A protein surface rich in glycine and alanine offers a binder few large side chains to grip, leaving mostly small nonpolar groups and exposed backbone. That is the problem at this site on a nucleotidyltransferase family protein from Actinomycetota, whose sequence here may represent a single domain. The binder is a nanobody (VHH). All structures and all effects on binding are computed predictions, not measurements.

Target sequence: MSDCRAVRLAALLRAGGARFEVVGGTARHLAGDPRVPRDLDVAVRPDDVEALAVALGGVGAVLDPARARRLRVLRVDTAYGPLDVFVGAA

Starting nanobody: QVQLQESGGGLVQAGGSLRLSCAASGSISSPNLMTWYRQAPGKQREWVATMIDDGLKFYASSVEGRFTLSRDNAKNTVYLQMNSLKPEDTAVYYCNLAQKGKQYWGQGTQVTVSS

Here is the predicted structure of the unmutated complex.
């Protein structure tokens, strides 16, 4: 619906079954900030990282769930922009 | 359960076109992703294109502008129109459906592009 690639990427990830909260610049944009974010920032629970990894396959991106949990903050490059993943405490 | 069957592959000269079909049977739910992957001999499986169940289409940069997704909901079929084919498009093409936390795969259809 939006031409913003971060918003489009979020829509794909949700359709693929990922559960996450949009945060950072994309969240501010959705709340009315006119600046268009170049990346998508998401907060995800440790138990939901596998579903995110599966959904990322829908844009050809790879996320290793164990690595994501260990690092807690990582960037995944995708054809539709970078995804910054923040893995919270259980 | 869901079963996927790819069809439409074949041998074509460079510059030619093919249309692949992915026919789905069984319980199809929303939301879902229908994704095409391809795998050439000796290479890892590569993402090609994805369609969300009633909306957005996403393409790998290597195929954007040449490949087009479409859907016939009455037939539960997603199509991949492949134009301006190149020898590097040679691969087995696989259809994938992701819904309700599960994935389903077809058996693949061979596309061979001769120079």
């Amino acid at each position: 619906m939006s031409d913003c690639r971060a918003v489009r990427l979020a829509a794909l990830l949700r359709a693929g079954g990922a559960r996450f909260e949009v945060v950072g610049g994309t969240a501010r944009h959705l709340a009315g900030d006119p600046r268009v974010p170049r990346d998508l920032d998401v907060a995800v629970r440790p138990d939901d990282v596998e579903a995110l990894a599966v959904a990322l396959g829908g844009v050809g991106a790879v996320l290793d769930p164990a690595r994501a949990r260990r690092l807690r903050v990582l960037r995944v490059d995708t054809a539709y922009g970078p995804l910054d993943v923040f893995v919270g405490a259980a | 359960q869901v079963q996927l069957q790819e069809s439409g592959g074949g041998l074509v000269q460079a510059g030619g076109s093919l249309r692949l079909s992915c026919a789905a049977s069984g319980s199809i739910s929303s939301p879902n992703l229908m994704t095409w992957y391809r795998q050439a001999p000796g290479k890892q499986r590569e993402w090609v294109a994805t369609m969300i169940d009633d909306g957005l289409k996403f393409y790998a940069s290597s195929v954007e502008g040449r490949f087009t997704l479409s859907r016939d909901n009455a037939k539960n079929t997603v199509y991949l129109q492949m134009n301006s084919l190149k020898p590097e498009d040679t691969a087995v093409y696989y259809c994938n459906l992701a819904q309700k936390g599960k994935q389903y795969w077809g058996q693949g259809t061979q596309v061979t592009v001769s120079s």

Numbering is sequential along each chain, not by an antibody scheme. The site comprises two helical stretches of the target, Arg8 to Gly16 and Val54 to Val59, and nearby loop residues including Tyr80. The nanobody's CDR1 and CDR2 cover the first stretch, while its framework residues Tyr37 and Trp47 hydrogen-bond to the backbone of the second, at target Gly57 and Gly58. All changes are in the nanobody. Each variant is built from and compared with the incumbent, the best design so far, and its changes are discarded unless it takes that place.

Variant 1 carries K57T in CDR2, where Lys57 hydrogen-bonds through its backbone to target Arg8. With K57T, the predicted hold of the binder on the target loosens greatly. No reliable bound arrangement emerges. Threonine can offer the same backbone groups, so the contacts do not explain the loss.

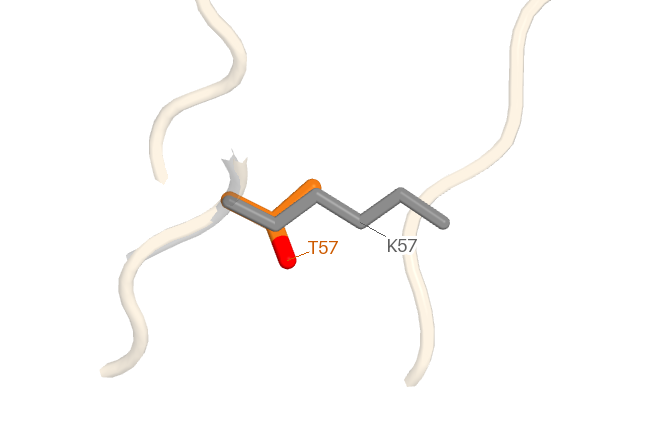
K57T overlaid on the earlier pose, with the old side chain gray and the new one orange; target residues, blue in these close-ups, are too distant to be drawn here. In every panel, a dashed line is a polar contact in that particular model; the text follows the consensus of the predictions, so the two can differ.

Variant 2 combines I52W, L56W and F58M in CDR2. Ile52 rests on target Ala11, Leu12 and Ala15, Leu56 on target Arg8, and Phe58 on target Arg8, Leu12 and Tyr80. The computed consequence is that binding worsens sharply, and the complex is left undefined. Two tryptophans may crowd the helix while methionine gives up a flat aromatic face, but these effects cannot be separated.

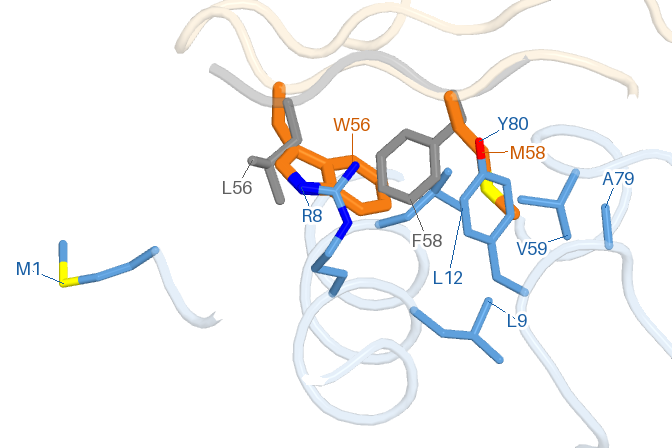
F58M and L56W overlaid on the earlier pose, near target Met1, Arg8, Leu12 and Tyr80.

Variant 3 introduces L56P, K57R and Y59W, also in CDR2. Leu56 lies against target Arg8, and the backbones of Lys57 and Tyr59 bond to target Arg8 and Tyr80, respectively. Under these changes, predicted affinity moves far downward, without a dependable binding geometry. Proline restricts the main chain and could distort this hydrogen-bonding segment, although either other change may contribute.

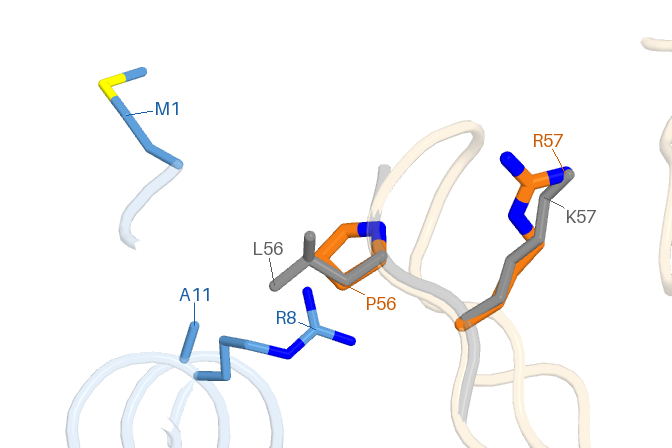
L56P and K57R overlaid on the earlier pose, beside target Met1, Arg8 and Ala11.

Variant 4 makes L33I in CDR1, where Leu33 contacts target Leu12, Ala15 and Gly16. With this change, the modelled hold becomes much weaker, and the nanobody cannot be placed with confidence. Isoleucine matches leucine in size but branches nearer the backbone, which suggests that shape matters here beyond hydrophobicity.

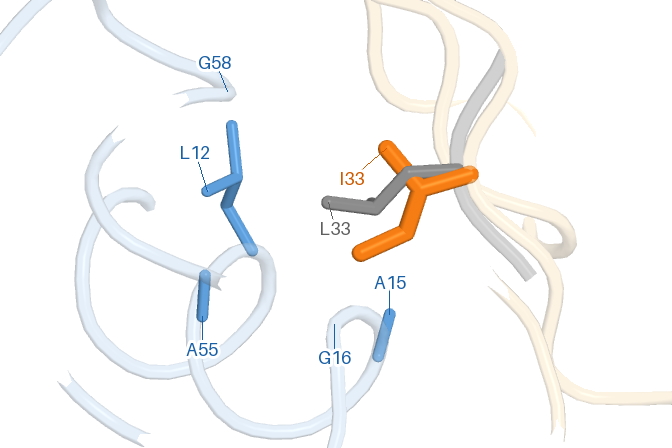
L33I overlaid on the earlier pose, among target Leu12, Ala15, Gly16, Ala55 and Gly58.

Variant 5 spans all three loops with P31N, D53N and A98V. Pro31 in CDR1 sits against target Ala15, whereas Asp53 in CDR2 and Ala98 in CDR3 make no steady contact. The predicted consequence is that binding improves greatly, and this variant becomes the incumbent with all three changes.

Val98 now presses against target Gly16 and Val54, while Asn31 and Asn53 only graze target Ala15. Elsewhere, the nanobody's Asn32 gains a backbone-to-backbone hydrogen bond with target Ala15 and its Leu33 reaches target Ala55, though Leu56 eases away from target Arg8. Valine plausibly fills space beside the small glycine, removing proline may let CDR1 settle, and neutralizing aspartate may suit the nonpolar surroundings. No change is isolated, so the credit belongs to the set.

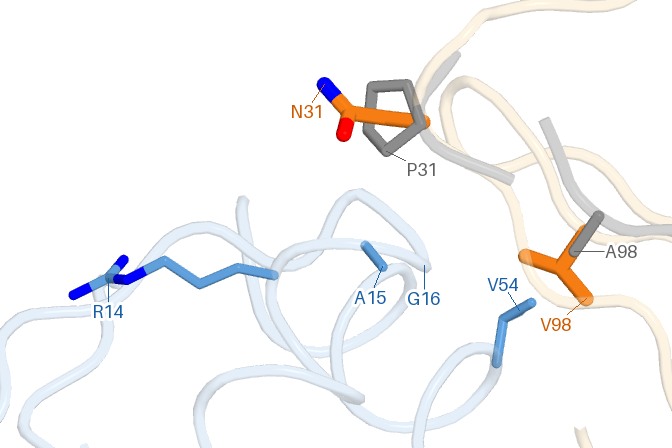
A98V and P31N with target Arg14, Ala15, Gly16 and Val54.

Variant 6 applies L33I to the new incumbent, in which Leu33 meets target Leu12, Ala15, Gly16 and Ala55. Under L33I, computed affinity falls steeply, and the binding mode is uncertain. The same result in two backgrounds supports the inference that leucine's shape suits this spot between the helices.

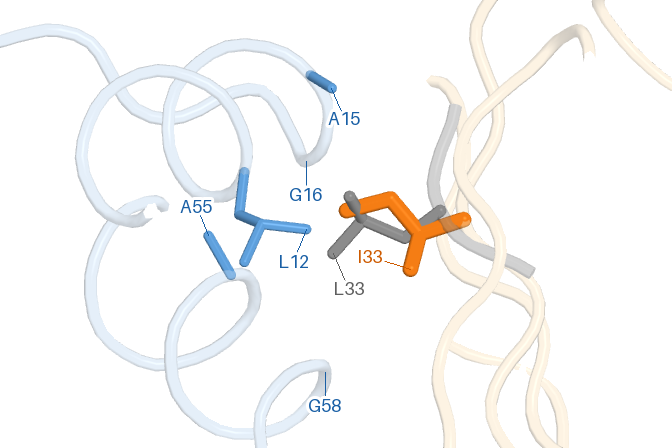
L33I with target Leu12, Ala15, Gly16, Ala55 and Gly58.

Variant 7 carries Y59F, removing the hydroxyl from the CDR2 residue whose backbone bonds to target Tyr80. With Y59F, the predicted hold slackens drastically, and no trustworthy complex results. A backbone bond does not account for this sensitivity. The hydroxyl may help support the nanobody's own structure, but that is conjecture.

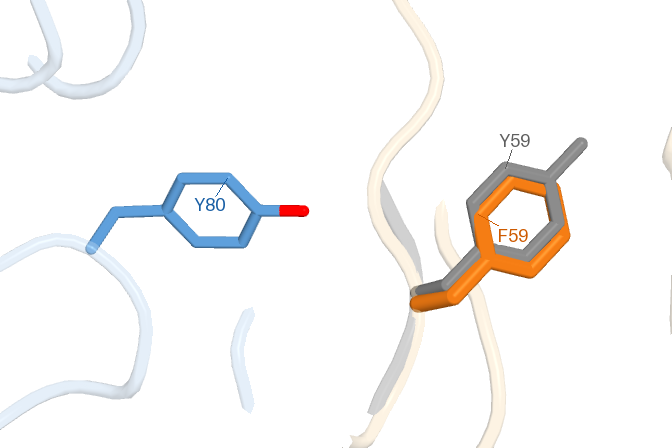
Y59F overlaid on the earlier pose, next to target Tyr80.

Variant 8 makes F58L in CDR2, replacing the ring that lies against target Arg8, Leu12 and Tyr80. Here the modelled consequence is much poorer binding, with the nanobody's position unresolved. Phenylalanine offers a broad face suited to arginine and tyrosine neighbors, and the smaller leucine probably cannot span all three residues.

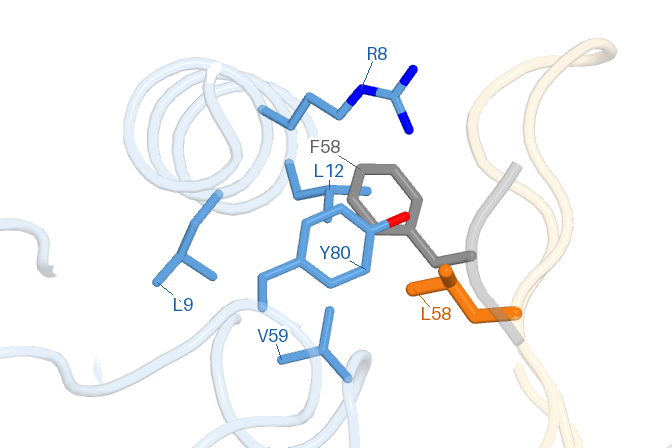
F58L with target Arg8, Leu9, Leu12, Val59 and Tyr80.

Variant 9 combines N32A in CDR1, Y59R in CDR2 and G101W in CDR3. The backbones of Asn32 and Tyr59 bond to target Ala15 and Tyr80, respectively, and Gly101 brushes target Gly16 and Val54. Under this combination, expected affinity drops a long way, and no credible arrangement is found. Tryptophan may not fit where glycine approaches the target, but the loss cannot be assigned to one change.

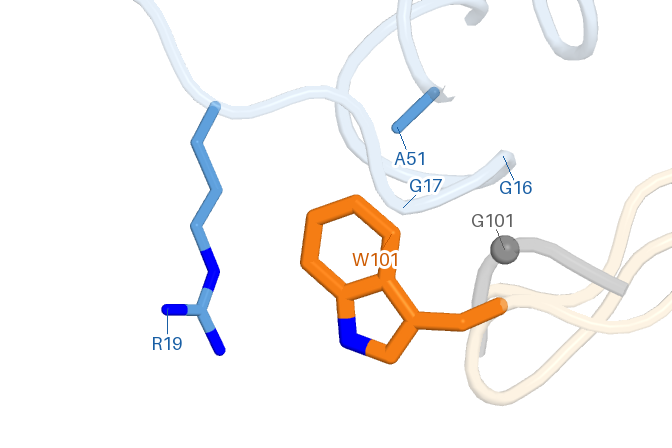
G101W overlaid on the earlier pose, near target Gly16, Gly17, Arg19 and Ala51.

Variant 10 introduces T50S, I52T and L56F in CDR2. Thr50 contacts target Leu12 and Gly58 and bonds to the latter's backbone. Ile52 covers target Ala11, Leu12 and Ala15, and Leu56 lightly touches target Arg8 and Ala11. With these changes, the predicted hold loosens greatly.

Ser50 keeps both interactions with target Gly58 but loses Leu12, Thr52 loses target Ala11, and Phe56 settles against target Met1, Arg8 and Ala11. The bond from Asn32 to target Ala15 also disappears, as does the packing of Leu33 on target Ala55 and of Trp47 on target Ala79. One reading is that added contact at the rim cannot repay thinner nonpolar packing at the center. Alternatively, the new ring may itself shift the nanobody.

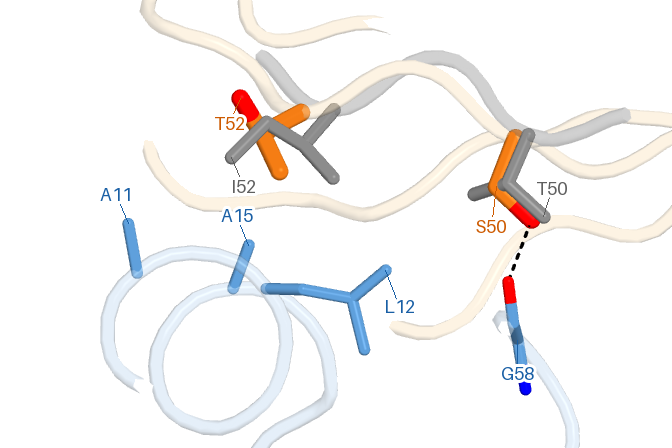
I52T and T50S with target Ala11, Leu12, Ala15 and Gly58.

Variant 11 carries T50L, replacing the CDR2 threonine that both contacts target Leu12 and bonds to the backbone of target Gly58. The computed consequence is a severe loss of binding, with no well-defined complex. Leucine is larger and lacks a hydroxyl, so it would probably crowd the site and leave a backbone group unpaired.

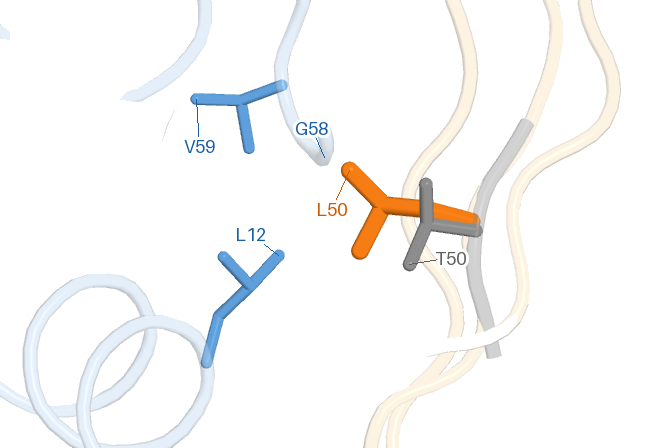
T50L overlaid on the earlier pose, beside target Leu12, Gly58 and Val59.

Variant 12 makes Y59R alone, at the residue whose backbone bonds to target Tyr80. Under Y59R, predicted affinity moves sharply downward, and the placement is unreliable. This change could therefore suffice for the loss in variant 9, although the contacts do not reveal why.

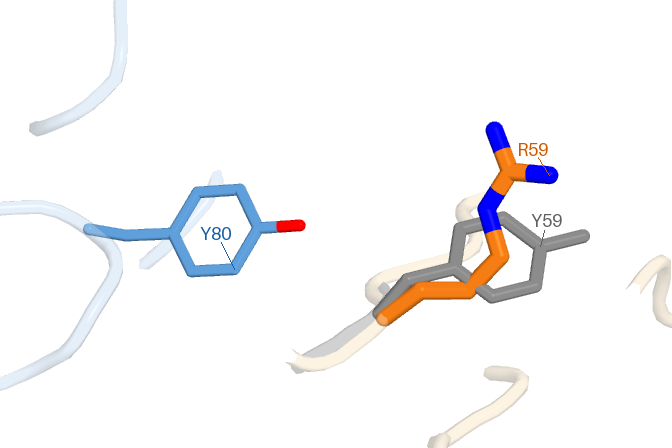
Y59R overlaid on the earlier pose, next to target Tyr80.

Variant 13 introduces G101F in CDR3, where Gly101 skims target Gly16 and Val54. With G101F, the modelled hold weakens greatly, and the nanobody finds no clear seat. There may be no room for a ring, or the loop may need backbone angles that glycine adopts most readily.

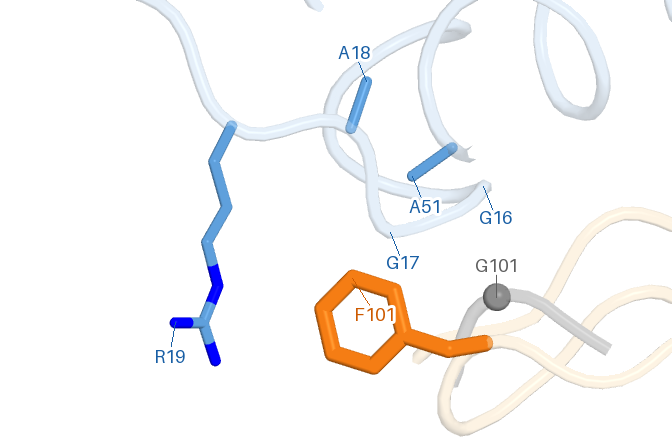
G101F overlaid on the earlier pose, near target Gly16, Gly17, Ala18, Arg19 and Ala51.

Variant 14 combines N31S and N32Y in CDR1 with I52L in CDR2. Asn31 grazes target Ala15, Asn32 bonds to it backbone to backbone, and Ile52 rests on target Ala11, Leu12 and Ala15. The predicted consequence is far worse binding, without a convincing geometry. All three changes surround the same target alanine and could together spoil the fit there, but their separate roles are unknown.

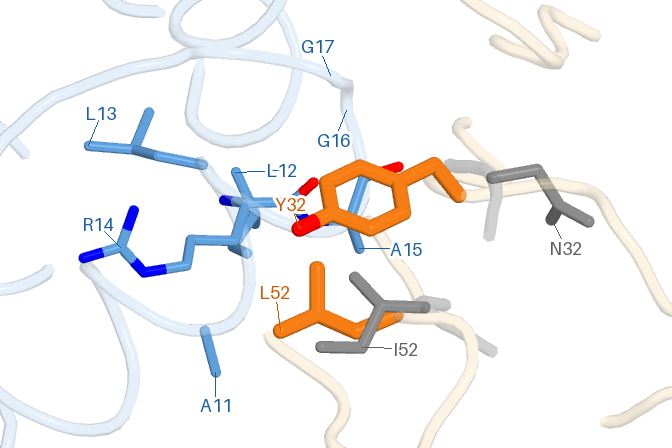
I52L and N32Y overlaid on the earlier pose, along target Ala11 to Gly17.

Variant 15 carries I52V, F58Y and Y59D in CDR2. Ile52 and Phe58 both contact target Leu12, among other residues, and the Tyr59 backbone bonds to target Tyr80. Under these changes, computed affinity declines steeply, and the complex is indeterminate. Valine removes nonpolar bulk and tyrosine adds a polar group, but the earlier results at position 59 suggest that Y59D alone might suffice.

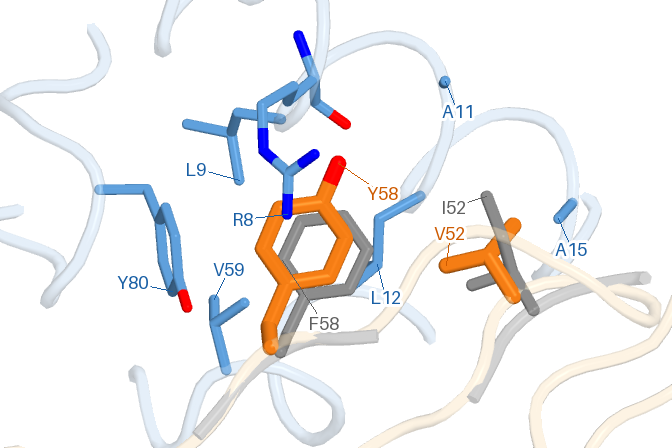
F58Y and I52V overlaid on the earlier pose, near target Arg8, Ala11, Leu12, Ala15 and Tyr80.

Variant 16 introduces N32L in CDR1 with V98T and G101Y in CDR3. Asn32 makes the backbone bond to target Ala15, while Val98 presses on target Gly16 and Val54 and Gly101 just reaches them. With this set, the expected hold is greatly reduced, and no arrangement can be trusted. A ring at position 101 is a likely contributor, given G101F, and threonine may also be too polar for valine's place.

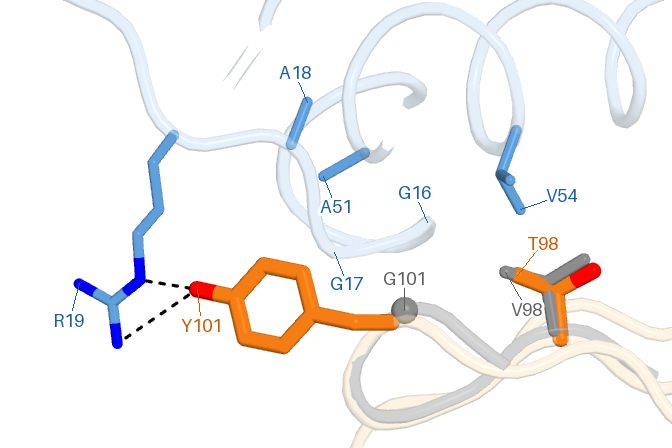
G101Y and V98T with target Gly16, Gly17, Arg19, Ala51 and Val54.

Variant 17 applies K57T to the present incumbent, where the Lys57 backbone still bonds to target Arg8. The predicted consequence is that binding improves, and the variant becomes the incumbent. Thr57 retains the bond, and Asn31 in CDR1 now packs against target Ala15. The contacts do not explain why this change helps here after its large penalty in variant 1. Its effect appears to depend on the background, which now includes P31N, D53N and A98V.

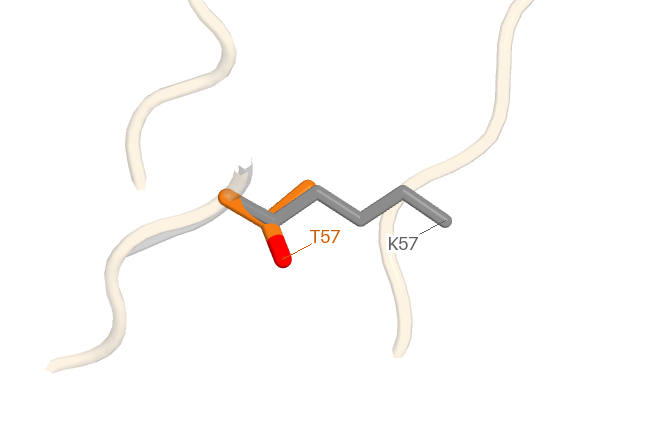
K57T, with no target residue near enough to be drawn.

Variant 18 makes Y59N, placing a small polar amide at the residue whose backbone bonds to target Tyr80. Under Y59N, modelled affinity moves far downward, and the binding mode is unresolved. Neither a plain ring, a charge nor an amide substitutes for tyrosine, so both its ring and its hydroxyl may matter, for reasons the contacts do not show.

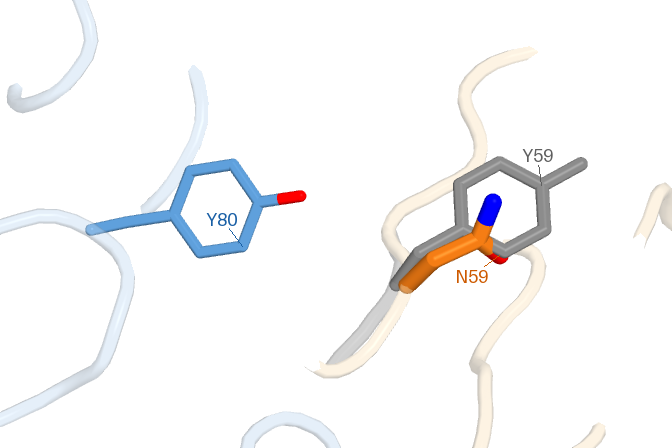
Y59N overlaid on the earlier pose, next to target Tyr80.

The best design overall is variant 17, carrying P31N, D53N, K57T and A98V. It is predicted to bind far better than the starting nanobody, through a confidently modelled interface.

Final nanobody: QVQLQESGGGLVQAGGSLRLSCAASGSISSNNLMTWYRQAPGKQREWVATMINDGLTFYASSVEGRFTLSRDNAKNTVYLQMNSLKPEDTAVYYCNLVQKGKQYWGQGTQVTVSS

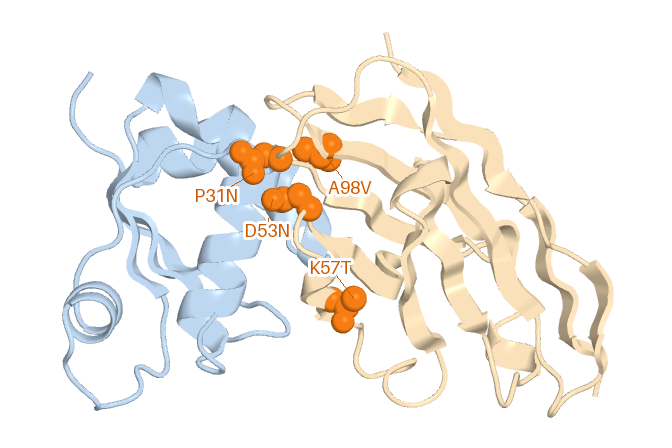
The final complex, with the target pale blue, the nanobody pale orange and the side chains that differ from the start shown as orange spheres.

For this target, the predictions favor closely fitted nonpolar side chains around its Leu12 and Ala15: leucine at nanobody position 33, phenylalanine at 58 and, on evidence from combined changes only, isoleucine at 52. Position 50 appears to need a small hydroxyl-bearing residue, with threonine both bonding to target Gly58 and reaching target Leu12. Valine at 98 covers target Gly16 and Val54, and is favored as a set with asparagines at 31 and 53. The nanobody's Tyr37, Trp47 and Gln103 engage the second helical stretch but are never varied.

Backbone hydrogen bonds from nanobody positions 32, 57 and 59 to target Ala15, Arg8 and Tyr80 complete the interface, yet those side chains are not freely exchangeable. The predictions favor keeping Asn32 and Tyr59, and favor Thr57 only in the improved background. They disfavor aromatic rings in place of Gly101, leucine at 50 or 58, and even the conservative changes L33I and Y59F.